# Reading an antibody interface with a peptide ABC transporter substrate-binding protein

The target, a peptide ABC transporter substrate-binding protein from Pseudomonadota: MMKESDWKKFKRIKDEALERFCADAMADFVAAIEKEDMSNHGRYLYLFKLVQNADKRLGLLFDGHSRSKAQLQLMLIRSEGLVEDHQLAGLSAELLKATEPKNTKPQVR

The starting antibody Fv: VH: QVQLQESGPGLVKPSETLSLTCTVSGFSLSDLSIHWVRQAPGKGLEWLGVINYSGKSKYNTPFTSRLTISVDTSKNQFSLKLSSVTAADTAVYYCARLEPIDGDHWGQGTLVTVSS VL: EIVLTQSPDFQSVTPKEKVTITCRASQSVRKFLHWYQQKPDQSPKLLIKHISELVSGIPSRFSGSGSGTDFTLTINSLEAEDAATYYCQQDLKGPVTFGQGTKLEIK

Predicted complex (target, then binder):
């Protein structure tokens, strides 16, 4: 069960992670819009699919704001590289252990 | 059913023009971009260029002076012409749809040998 | 031009082993990194798109990971039919480029 101090820090982490996720997604959308080798219709369809896929991932990481989801969400956020080490400072050792990434995830940028 | 098929002469003399055709079926042509990729014997894949159905093309930099890619919408055909060929242009030539989201489609490839 | 460098160039592997192939880009390709398989005398075939999205019909023993400039293709339990040359490819920026290839043999 998540402690109150962990919950307050998690809410801040989640907000910052969402903004980082969206910034990364927006960069991919710009890349799709700017593809020189595609027609306008082709880029429209490609962009639509990229947005749909990003929205599905966004829901998995961020939908629902409750302590019951927080531990899984924090593990996924850490696995996606959406949080920096200094942001994890001050979380309990129990939470850090429980949310340790299962697999190595690539760093954004 | 989506199909691409390359055709053209298998032997071309040095200094002449290599000319290939890619015939396409089973696609919506208005969405189509066709890439040309070649592979010298025993070597890796080399991207040559791309053209969309409206005729807008882009070429890999080393080929800009020798390569022309075109489309004939009345025949559903894409063409490649590479001028002033040498033995270094000996390769299997592919036309391909390199779809970033829905997958890819490649022709079977055609070997072009540049030899006297 | 974005150069993709694969490692190793060649690998001989016993069936059932885990195989890892790496691809390093000379600059970030973001998520626009794809993996192809080419068996002898065949056209290339897309395995994985956008780093980690497995193409429909491709066996689940194939997976991809990485980000930005460093990418990995993994075959979790190698089968004899996986003997092929593998290429990474980027399409973030023109010209489209491929890695030099990694030839994988069984034994």
């Amino acid at each position: 069960m998540m402690k109150e101090s962990d919950w307050k820090k998690f809410k801040r982490i989640k907000d910052e992670a969402l903004e980082r996720f969206c910034a990364d997604a927006m960069a991919d959308f710009v890349a799709a819009i700017e593809k020189e080798d595609m027609s306008n219709h082709g880029r429209y369809l490609y962009l639509f699919k990229l947005v749909q896929n990003a929205d599905k991932r966004l829901g998995l990481l961020f939908d629902g704001h409750s302590r019951s989801k927080a531990q899984l969400q924090l593990m996924l956020i850490r696995s996606e590289g959406l949080v920096e080490d200094h942001q994890l400072a001050g979380l309990s050792a129990e939470l850090l252990k429980a949310t340790e990434p299962k697999n190595t995830k690539p760093q954004v940028r | 059913q989506v199909q691409l098929q390359e055709s053209g002469p298998g032997l071309v003399k040095p200094s002449e023009t290599l000319s290939l055709t890619c015939t396409v079926s089973g696609f919506s042509l208005s969405d189509l971009s066709i890439h040309w990729v070649r592979q010298a014997p025993g070597k890796g894949l080399e991207w040559l260029g791309v053209i969309n159905y409206s005729g807008k093309s882009k070429y890999n930099t080393p080929f800009t002076s020798r390569l022309t890619i075109s489309v004939d919408t009345s025949k559903n055909q894409f063409s490649l012409k590479l001028s002033s060929v040498t033995a270094a242009d000996t390769a299997v030539y592919y036309c391909a749809r390199l779809e970033p989201i829905d997958g890819d489609h490649w022709g079977q490839g055609t070997l072009v040998t540049v030899s006297s | 031009e974005i150069v993709l460098t694969q490692s190793p160039d060649f690998q001989s592997v016993t069936p059932k082993e885990k195989v890892t192939i790496t691809c390093r880009a000379s600059q970030s390709v973001r998520k626009f990194l794809h993996w192809y398989q080419q068996k002898p005398d065949q056209s290339p075939k897309l395995l994985i798109k956008h780093i980690s999205e497995l193409v429909s019909g491709i066996p689940s023993r194939f997976s991809g990971s990485g980000s930005g400039t460093d990418f990995t293709l993994t075959i979790n339990s190698l089968e004899a039919e996986d003997a092929a040359t593998y290429y990474c490819q980027q399409d973030l920026k023109g010209p489209v480029t491929f890695g030099q290839g990694t030839k994988l043999e069984i034994k």

The site spans a target helix bearing Asp24, Ala27, Asp28 and Ala31, a loop from Lys35 to Ser39, and a second helix bearing His41 and Tyr46. The antibody's VL domain meets the first helix, Lys35 and Tyr46, while VH meets the loop's Glu36 and Asp37 and the second helix. Antibody residues are marked VH or VL and numbered sequentially along each chain.

All structures here are computed, and each mutation's effect is inferred from how the modelled interface is rated, with nothing measured. Each variant is built on and compared with the reference, the best design so far.

## 1. VL R30E

What happens when a positive charge in CDR-L1 turns negative?

Result: The variant ranks far lower than the starting design. VL Arg30 forms salt bridges with target Asp24 and Asp28, hydrogen-bonds to the Asp24 backbone and rests against Ala27. With glutamate, no reliable complex is predicted, probably because an acid now faces an acidic patch.

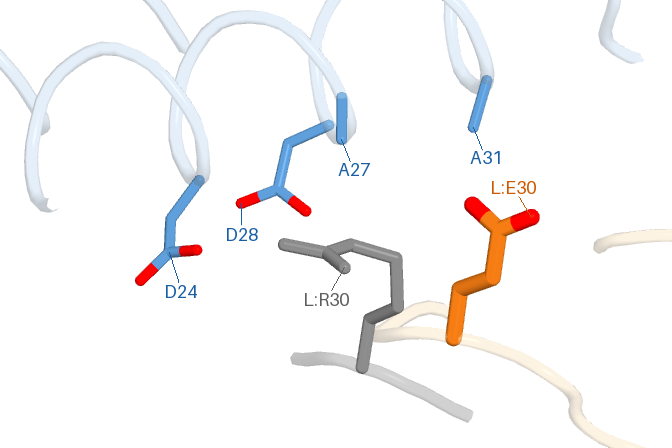
VL R30E beside target Asp24, Ala27, Asp28 and Ala31, with the old side chain gray, the new one orange and target residues blue. Only one of the repeated predictions is pictured each time, with dashes for its possible hydrogen bonds; a bond that most other predictions lack is treated as absent in the text.

## 2. VH S33Y

How does a large aromatic residue fare in place of a CDR-H1 serine?

Result: It is predicted to bind better, and S33Y joins the reference. VH Ser33 hydrogen-bonds to the backbone of target Asp37, whereas tyrosine lies along Asp37, Met38 and Ser39. The antibody shifts, bringing VH His35 against target Asp37 and VH Glu99 against Met38 while shedding some other contacts. Broader coverage of the loop may explain the gain.

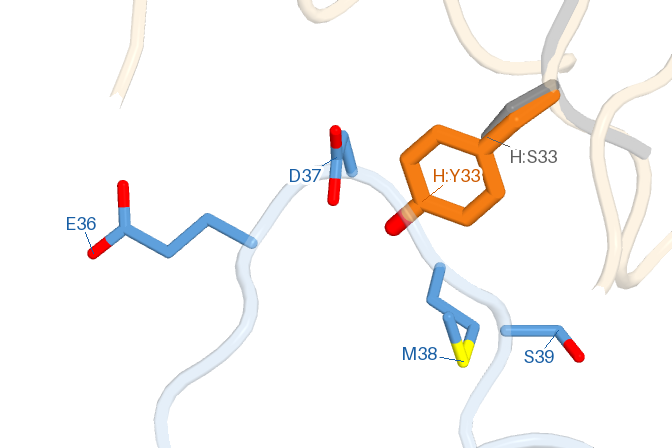
VH S33Y at target Glu36 to Ser39, with the old binder overlaid on the new pose.

## 3. VH Y33F/E99L

What if that tyrosine loses its hydroxyl while a CDR-H3 glutamate becomes leucine?

Result: This is a poorer predicted binder. VH Phe33 keeps the tyrosine's partners. VH Leu99 still touches target Met38 but lacks the glutamate's hydrogen bonds to Ser39, and the pose moves. Those bonds are a plausible cause, though neither mutation is tested alone.

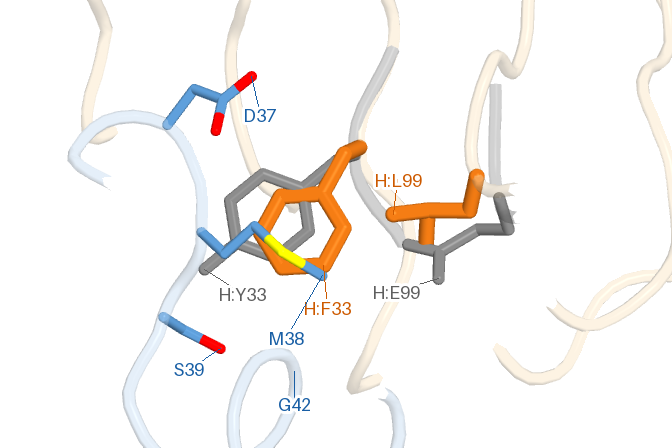
VH Y33F/E99L near target Asp37, Met38, Ser39 and Gly42, with the old binder overlaid on the new pose.

## 4. VL F32Y

What does an added hydroxyl do on a CDR-L1 ring?

Result: The variant is predicted to bind far worse. VL Phe32 nestles among target Ala31, Ala32, Lys35 and Tyr46. A hydroxyl may find neither room nor a partner in this largely nonpolar niche, but the variant cannot be placed reliably enough to tell.

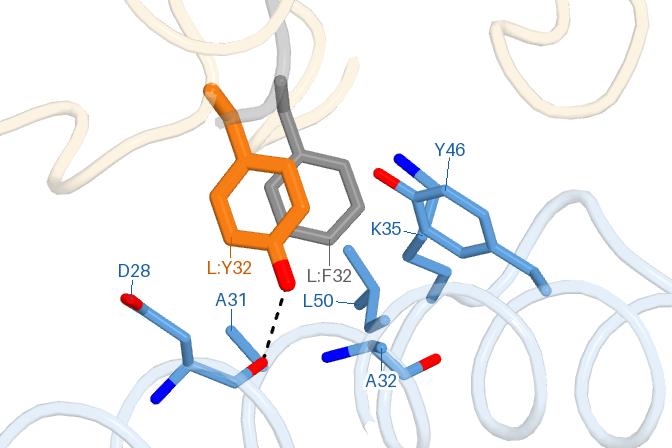
VL F32Y among target Asp28, Ala31, Ala32, Lys35, Tyr46 and Leu50.

## 5. VH Y33S/P100L

What follows from restoring the CDR-H1 serine and replacing a CDR-H3 proline with leucine?

Result: The pair ranks lower. In a shifted pose, VH Ser33 trades broad loop packing for its old hydrogen bond to the target Asp37 backbone. VH Pro100 touches target Met38, while leucine finds no lasting partner. The drop agrees with variant 2, although P100L may contribute.

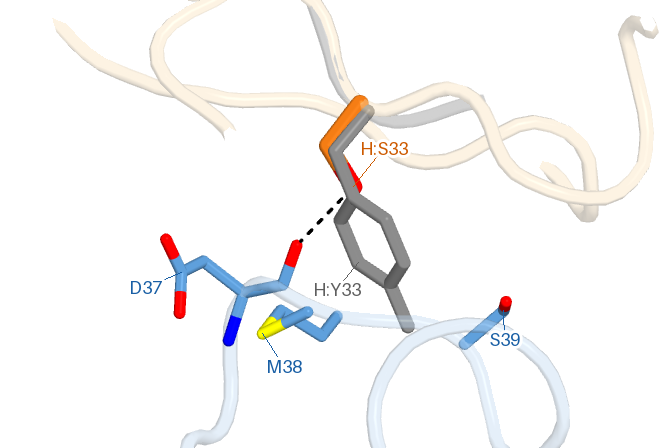
VH Y33S at target Asp37, Met38 and Ser39, with the old binder overlaid on the new pose.

## 6. VL K31M/H50G

How do methionine in CDR-L1 and glycine in CDR-L2 perform together?

Result: They make a far poorer predicted binder. The salt bridge from VL Lys31 to target Asp28 gives way to simple packing. VL His50 leans on target Tyr46, which glycine hardly reaches. Losing the ring may leave a gap, but the two effects cannot be separated here.

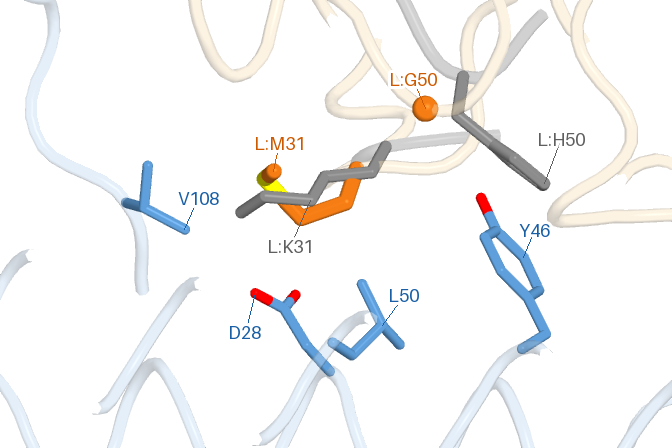
VL K31M/H50G with target Asp28, Tyr46, Leu50 and Val108.

## 7. VH E99D

Does length matter when the charge stays the same?

Result: The shorter acid ranks lower. VH Glu99 lies against target Met38 and hydrogen-bonds to the backbone and side chain of Ser39. Aspartate merely grazes Met38, suggesting that it lacks the reach for those bonds in this pose.

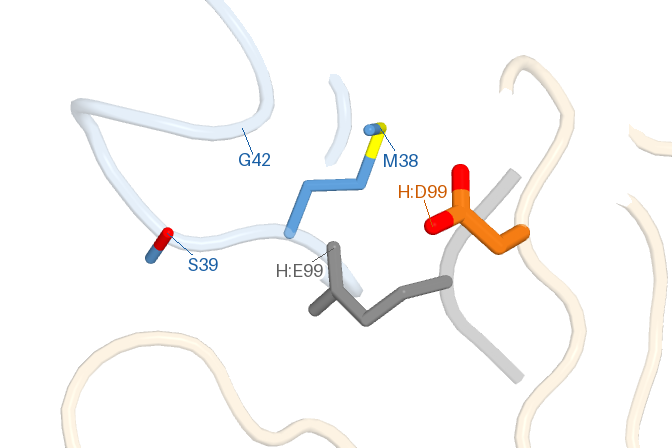
VH E99D near target Met38, Ser39 and Gly42.

## 8. VH I101P

What does proline do in place of the CDR-H3 isoleucine?

Result: It is predicted to bind worse. VH Ile101 sits on target Gly42 and Leu45 in the second helix, and proline only brushes them. Its side chain curls back onto the backbone, so it probably covers less of this nonpolar surface.

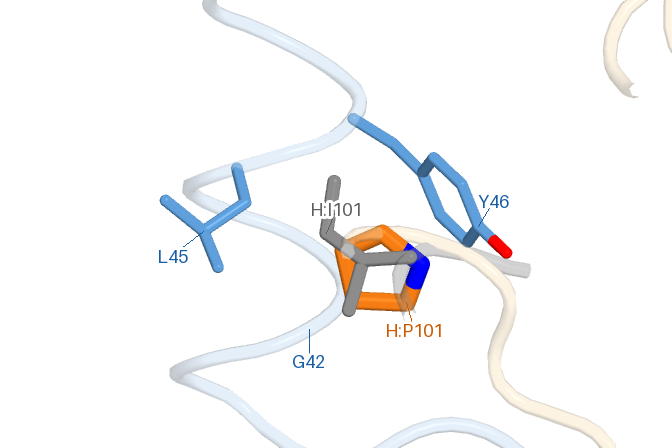
VH I101P beside target Gly42, Leu45 and Tyr46.

## 9. VH E99D/VL E53T

What if the shorter CDR-H3 acid is combined with a threonine in CDR-L2?

Result: The combination ranks far lower. It yields no trustworthy pose. In the reference, VL Glu53 packs against target Lys49 and forms a salt bridge with it. Since VH E99D alone costs less, removing this charge pair probably adds to the loss.

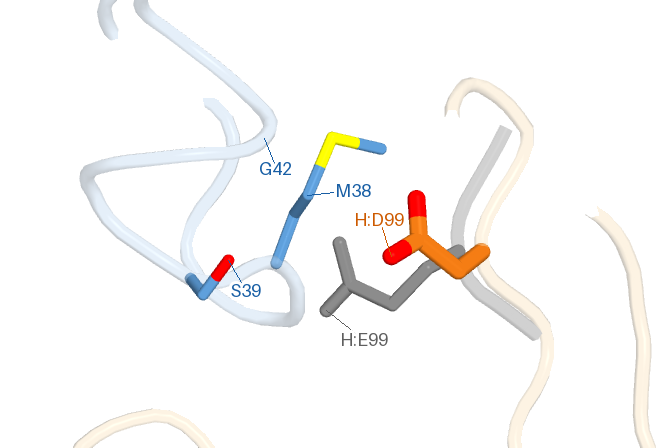
VH E99D near target Met38, Ser39 and Gly42, with the variant overlaid on the earlier design's pose.

## 10. VL E53Q

And if that CDR-L2 glutamate keeps its shape but becomes neutral?

Result: This variant is predicted to bind far worse. The salt bridge to target Lys49 disappears, VL Gln53 holds no consistent contact, and the antibody moves. The two side chains are nearly the same size, so charge is the likely explanation.

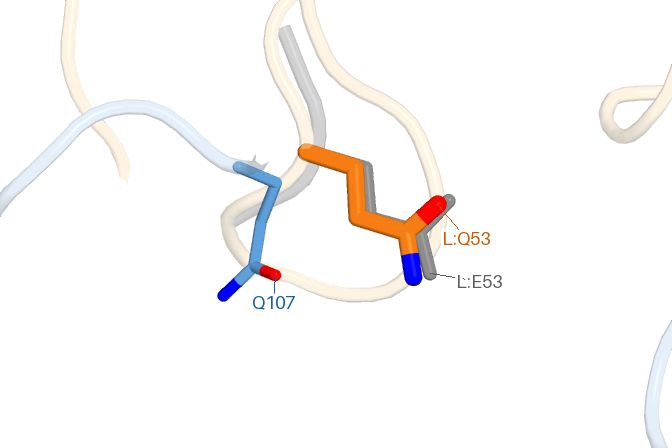
VL E53Q with target Gln107, the old binder overlaid on the new pose.

## 11. VL G94L/V96L

What comes of placing two leucines in CDR-L3?

Result: The variant ranks higher, and both mutations join VH S33Y in the reference. VL Leu94 packs against target Glu36, where glycine has no stable contact. VL Leu96, like valine, only skims target Asp37.

Elsewhere, VH Asp31 and VH His35 gain hydrogen bonds to target His41 and Asp37 respectively, and VH Pro100 meets target Tyr46, while VH Glu99 lets go of Met38 and Ser39. The added packing may help, but neither leucine can be credited alone.

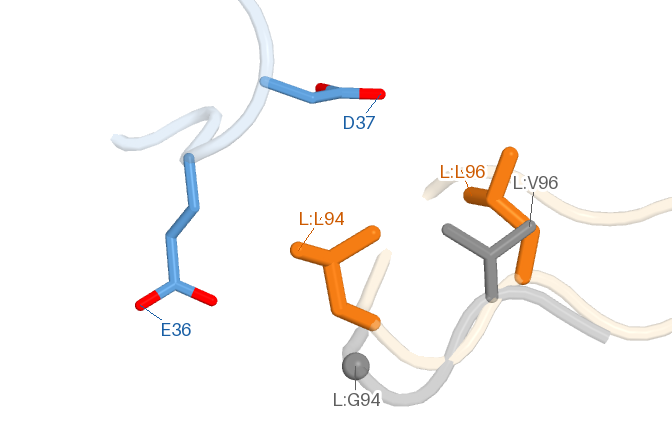
VL G94L/V96L beside target Glu36 and Asp37.

## 12. VH D31L/VL L92W

How does the interface respond to leucine in CDR-H1 and tryptophan in CDR-L3?

Result: The design is a far poorer predicted binder. Its pose is uncertain. Leucine cannot make the hydrogen bonds that VH Asp31 forms with target Ser39 and His41, and tryptophan may crowd the spot where VL Leu92 grazes target Ala31. Either or both could be responsible.

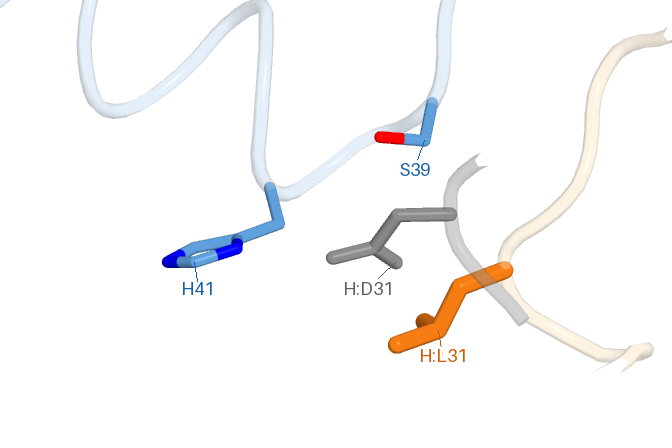
VH D31L near target Ser39 and His41.

## 13. VH Y33D

What happens when a small acid replaces the CDR-H1 tyrosine?

Result: It ranks about the same, and the reference keeps tyrosine. VH Asp33 touches target Met38 and hydrogen-bonds to the Ser39 backbone. That bond may offset the costs: VH His35 loses its bond to target Asp37, and VL Asp91 sits close to that same acid. An aromatic ring seems to be only one way to engage this loop.

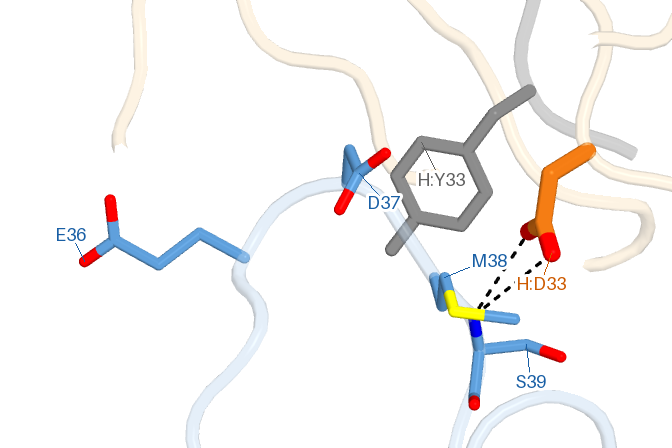
VH Y33D at target Glu36, Asp37, Met38 and Ser39.

## 14. VH P100Y

How does tyrosine compare with the CDR-H3 proline?

Result: Tyrosine ranks lower. VH Pro100 rests against target Met38 and Tyr46, while the larger ring settles on neither. VH Asp31 gains packing on target His41, but this apparently does not compensate.

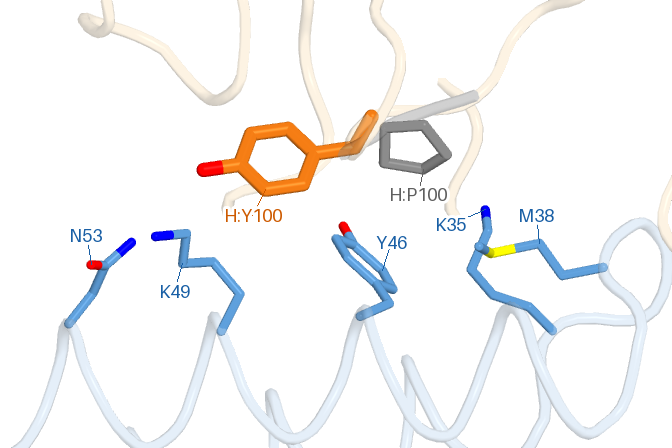
VH P100Y with target Lys35, Met38, Tyr46, Lys49 and Asn53.

## 15. VH K58E

What does a charge reversal do in CDR-H2?

Result: Predicted binding is about unchanged, and the reference keeps lysine. VH Lys58 forms a salt bridge with target Glu36, and the mutation leaves two acids close together. The contacts do not explain why this is tolerated.

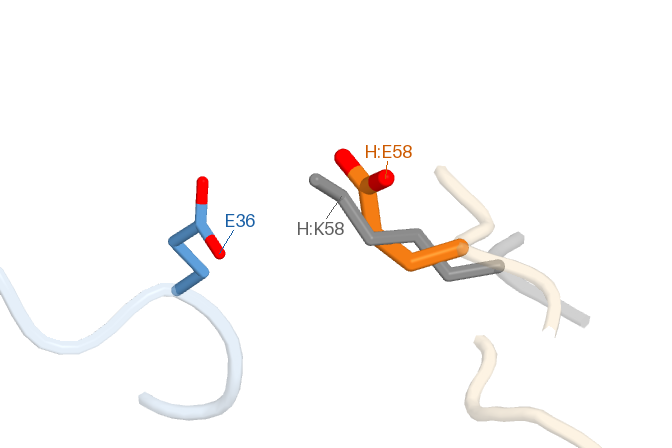
VH K58E beside target Glu36.

## 16. VH P100M

What about flexible methionine at the CDR-H3 proline?

Result: It ranks roughly level with the reference, which stays. VH Met100 has no persistent target contact, as with tyrosine, so losing the proline's packing cannot alone explain variant 14. New contacts from VH Glu99 to target Met38 and from VL Leu94 to target Asp37 may compensate, even as VL Lys31 loses its salt bridge to target Asp28.

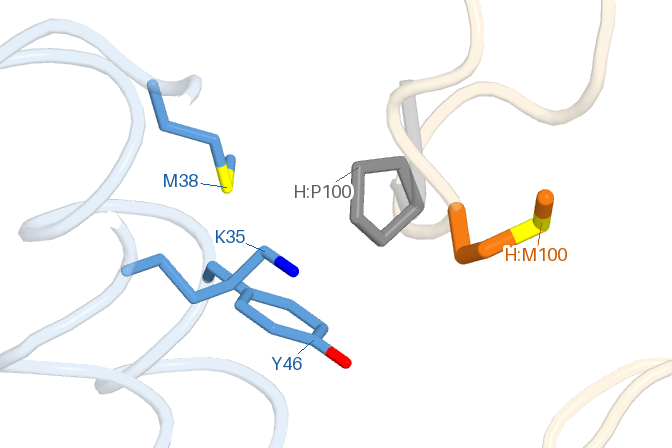
VH P100M near target Lys35, Met38 and Tyr46.

## 17. VL K31I

What if the CDR-L1 lysine becomes a branched, nonpolar residue?

Result: The variant is a better predicted binder and becomes the reference. VL Ile31 keeps the packing on target Asp28 without the salt bridge, and VL Arg30 loses its bridge to target Asp24. No new contact accounts for the gain. Still, the lysine's charge appears dispensable, which points toward H50G as the liability in variant 6 without proving it.

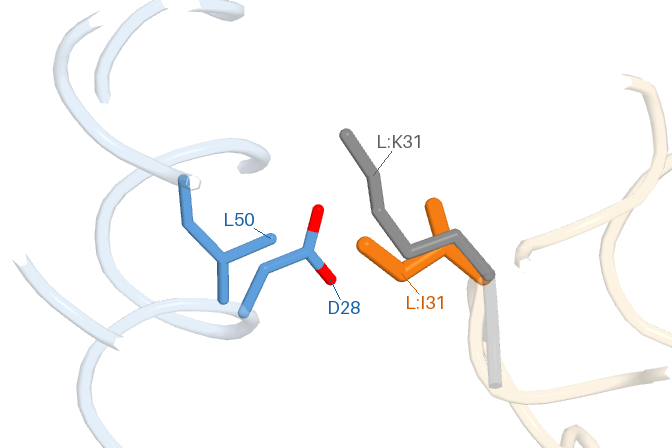
VL K31I with target Asp28 and Leu50.

## The best design and what the target favors

Variant 17 is the best overall. It carries VH S33Y and VL K31I/G94L/V96L, ranks far higher than the start, and has a confidently predicted interface.

Its sequence: VH: QVQLQESGPGLVKPSETLSLTCTVSGFSLSDLYIHWVRQAPGKGLEWLGVINYSGKSKYNTPFTSRLTISVDTSKNQFSLKLSSVTAADTAVYYCARLEPIDGDHWGQGTLVTVSS VL: EIVLTQSPDFQSVTPKEKVTITCRASQSVRIFLHWYQQKPDQSPKLLIKHISELVSGIPSRFSGSGSGTDFTLTINSLEAEDAATYYCQQDLKLPLTFGQGTKLEIK

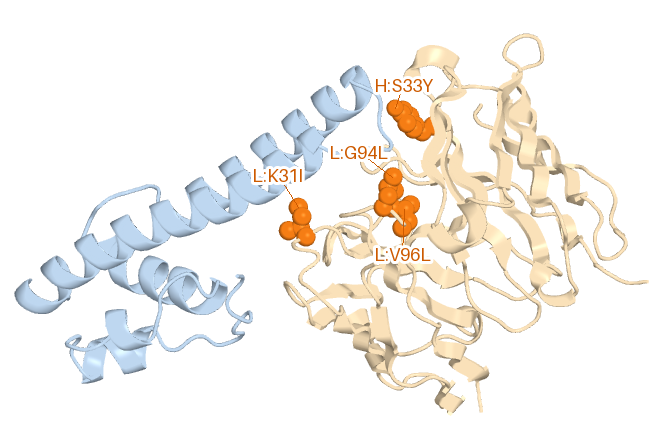
The whole final complex, with the target pale blue, the binder pale orange and side chains that differ from the start as orange spheres.

Along the helices, the predictions favor positive VL Arg30 facing target Asp28, an unsubstituted VL Phe32 ring between target Ala31 and Tyr46, and hydrophobic VH Ile101 on target Leu45. They also favor an acid at VL position 53, although its bridge to target Lys49 is not among the final design's main contacts. VL His50 on target Tyr46 and VH Asp31 on target Ser39 and His41 look worth keeping, on the evidence of paired mutations only. The salt bridge from VL Asp91 to target Lys35 remains untested.

At the target's loop, they favor a VH residue 33 that reaches Met38 and Ser39, as tyrosine and aspartate both do, together with the leucine pair at VL 94 and 96. Salt bridges need judging individually: isoleucine outranks lysine at VL 31, and VH 58 accepts either charge.

The changes to avoid, by these predictions, are an acid at VL 30, tyrosine at VL 32, a neutral residue at VL 53, a shorter acid at VH 99, tyrosine at VH 100 and proline at VH 101.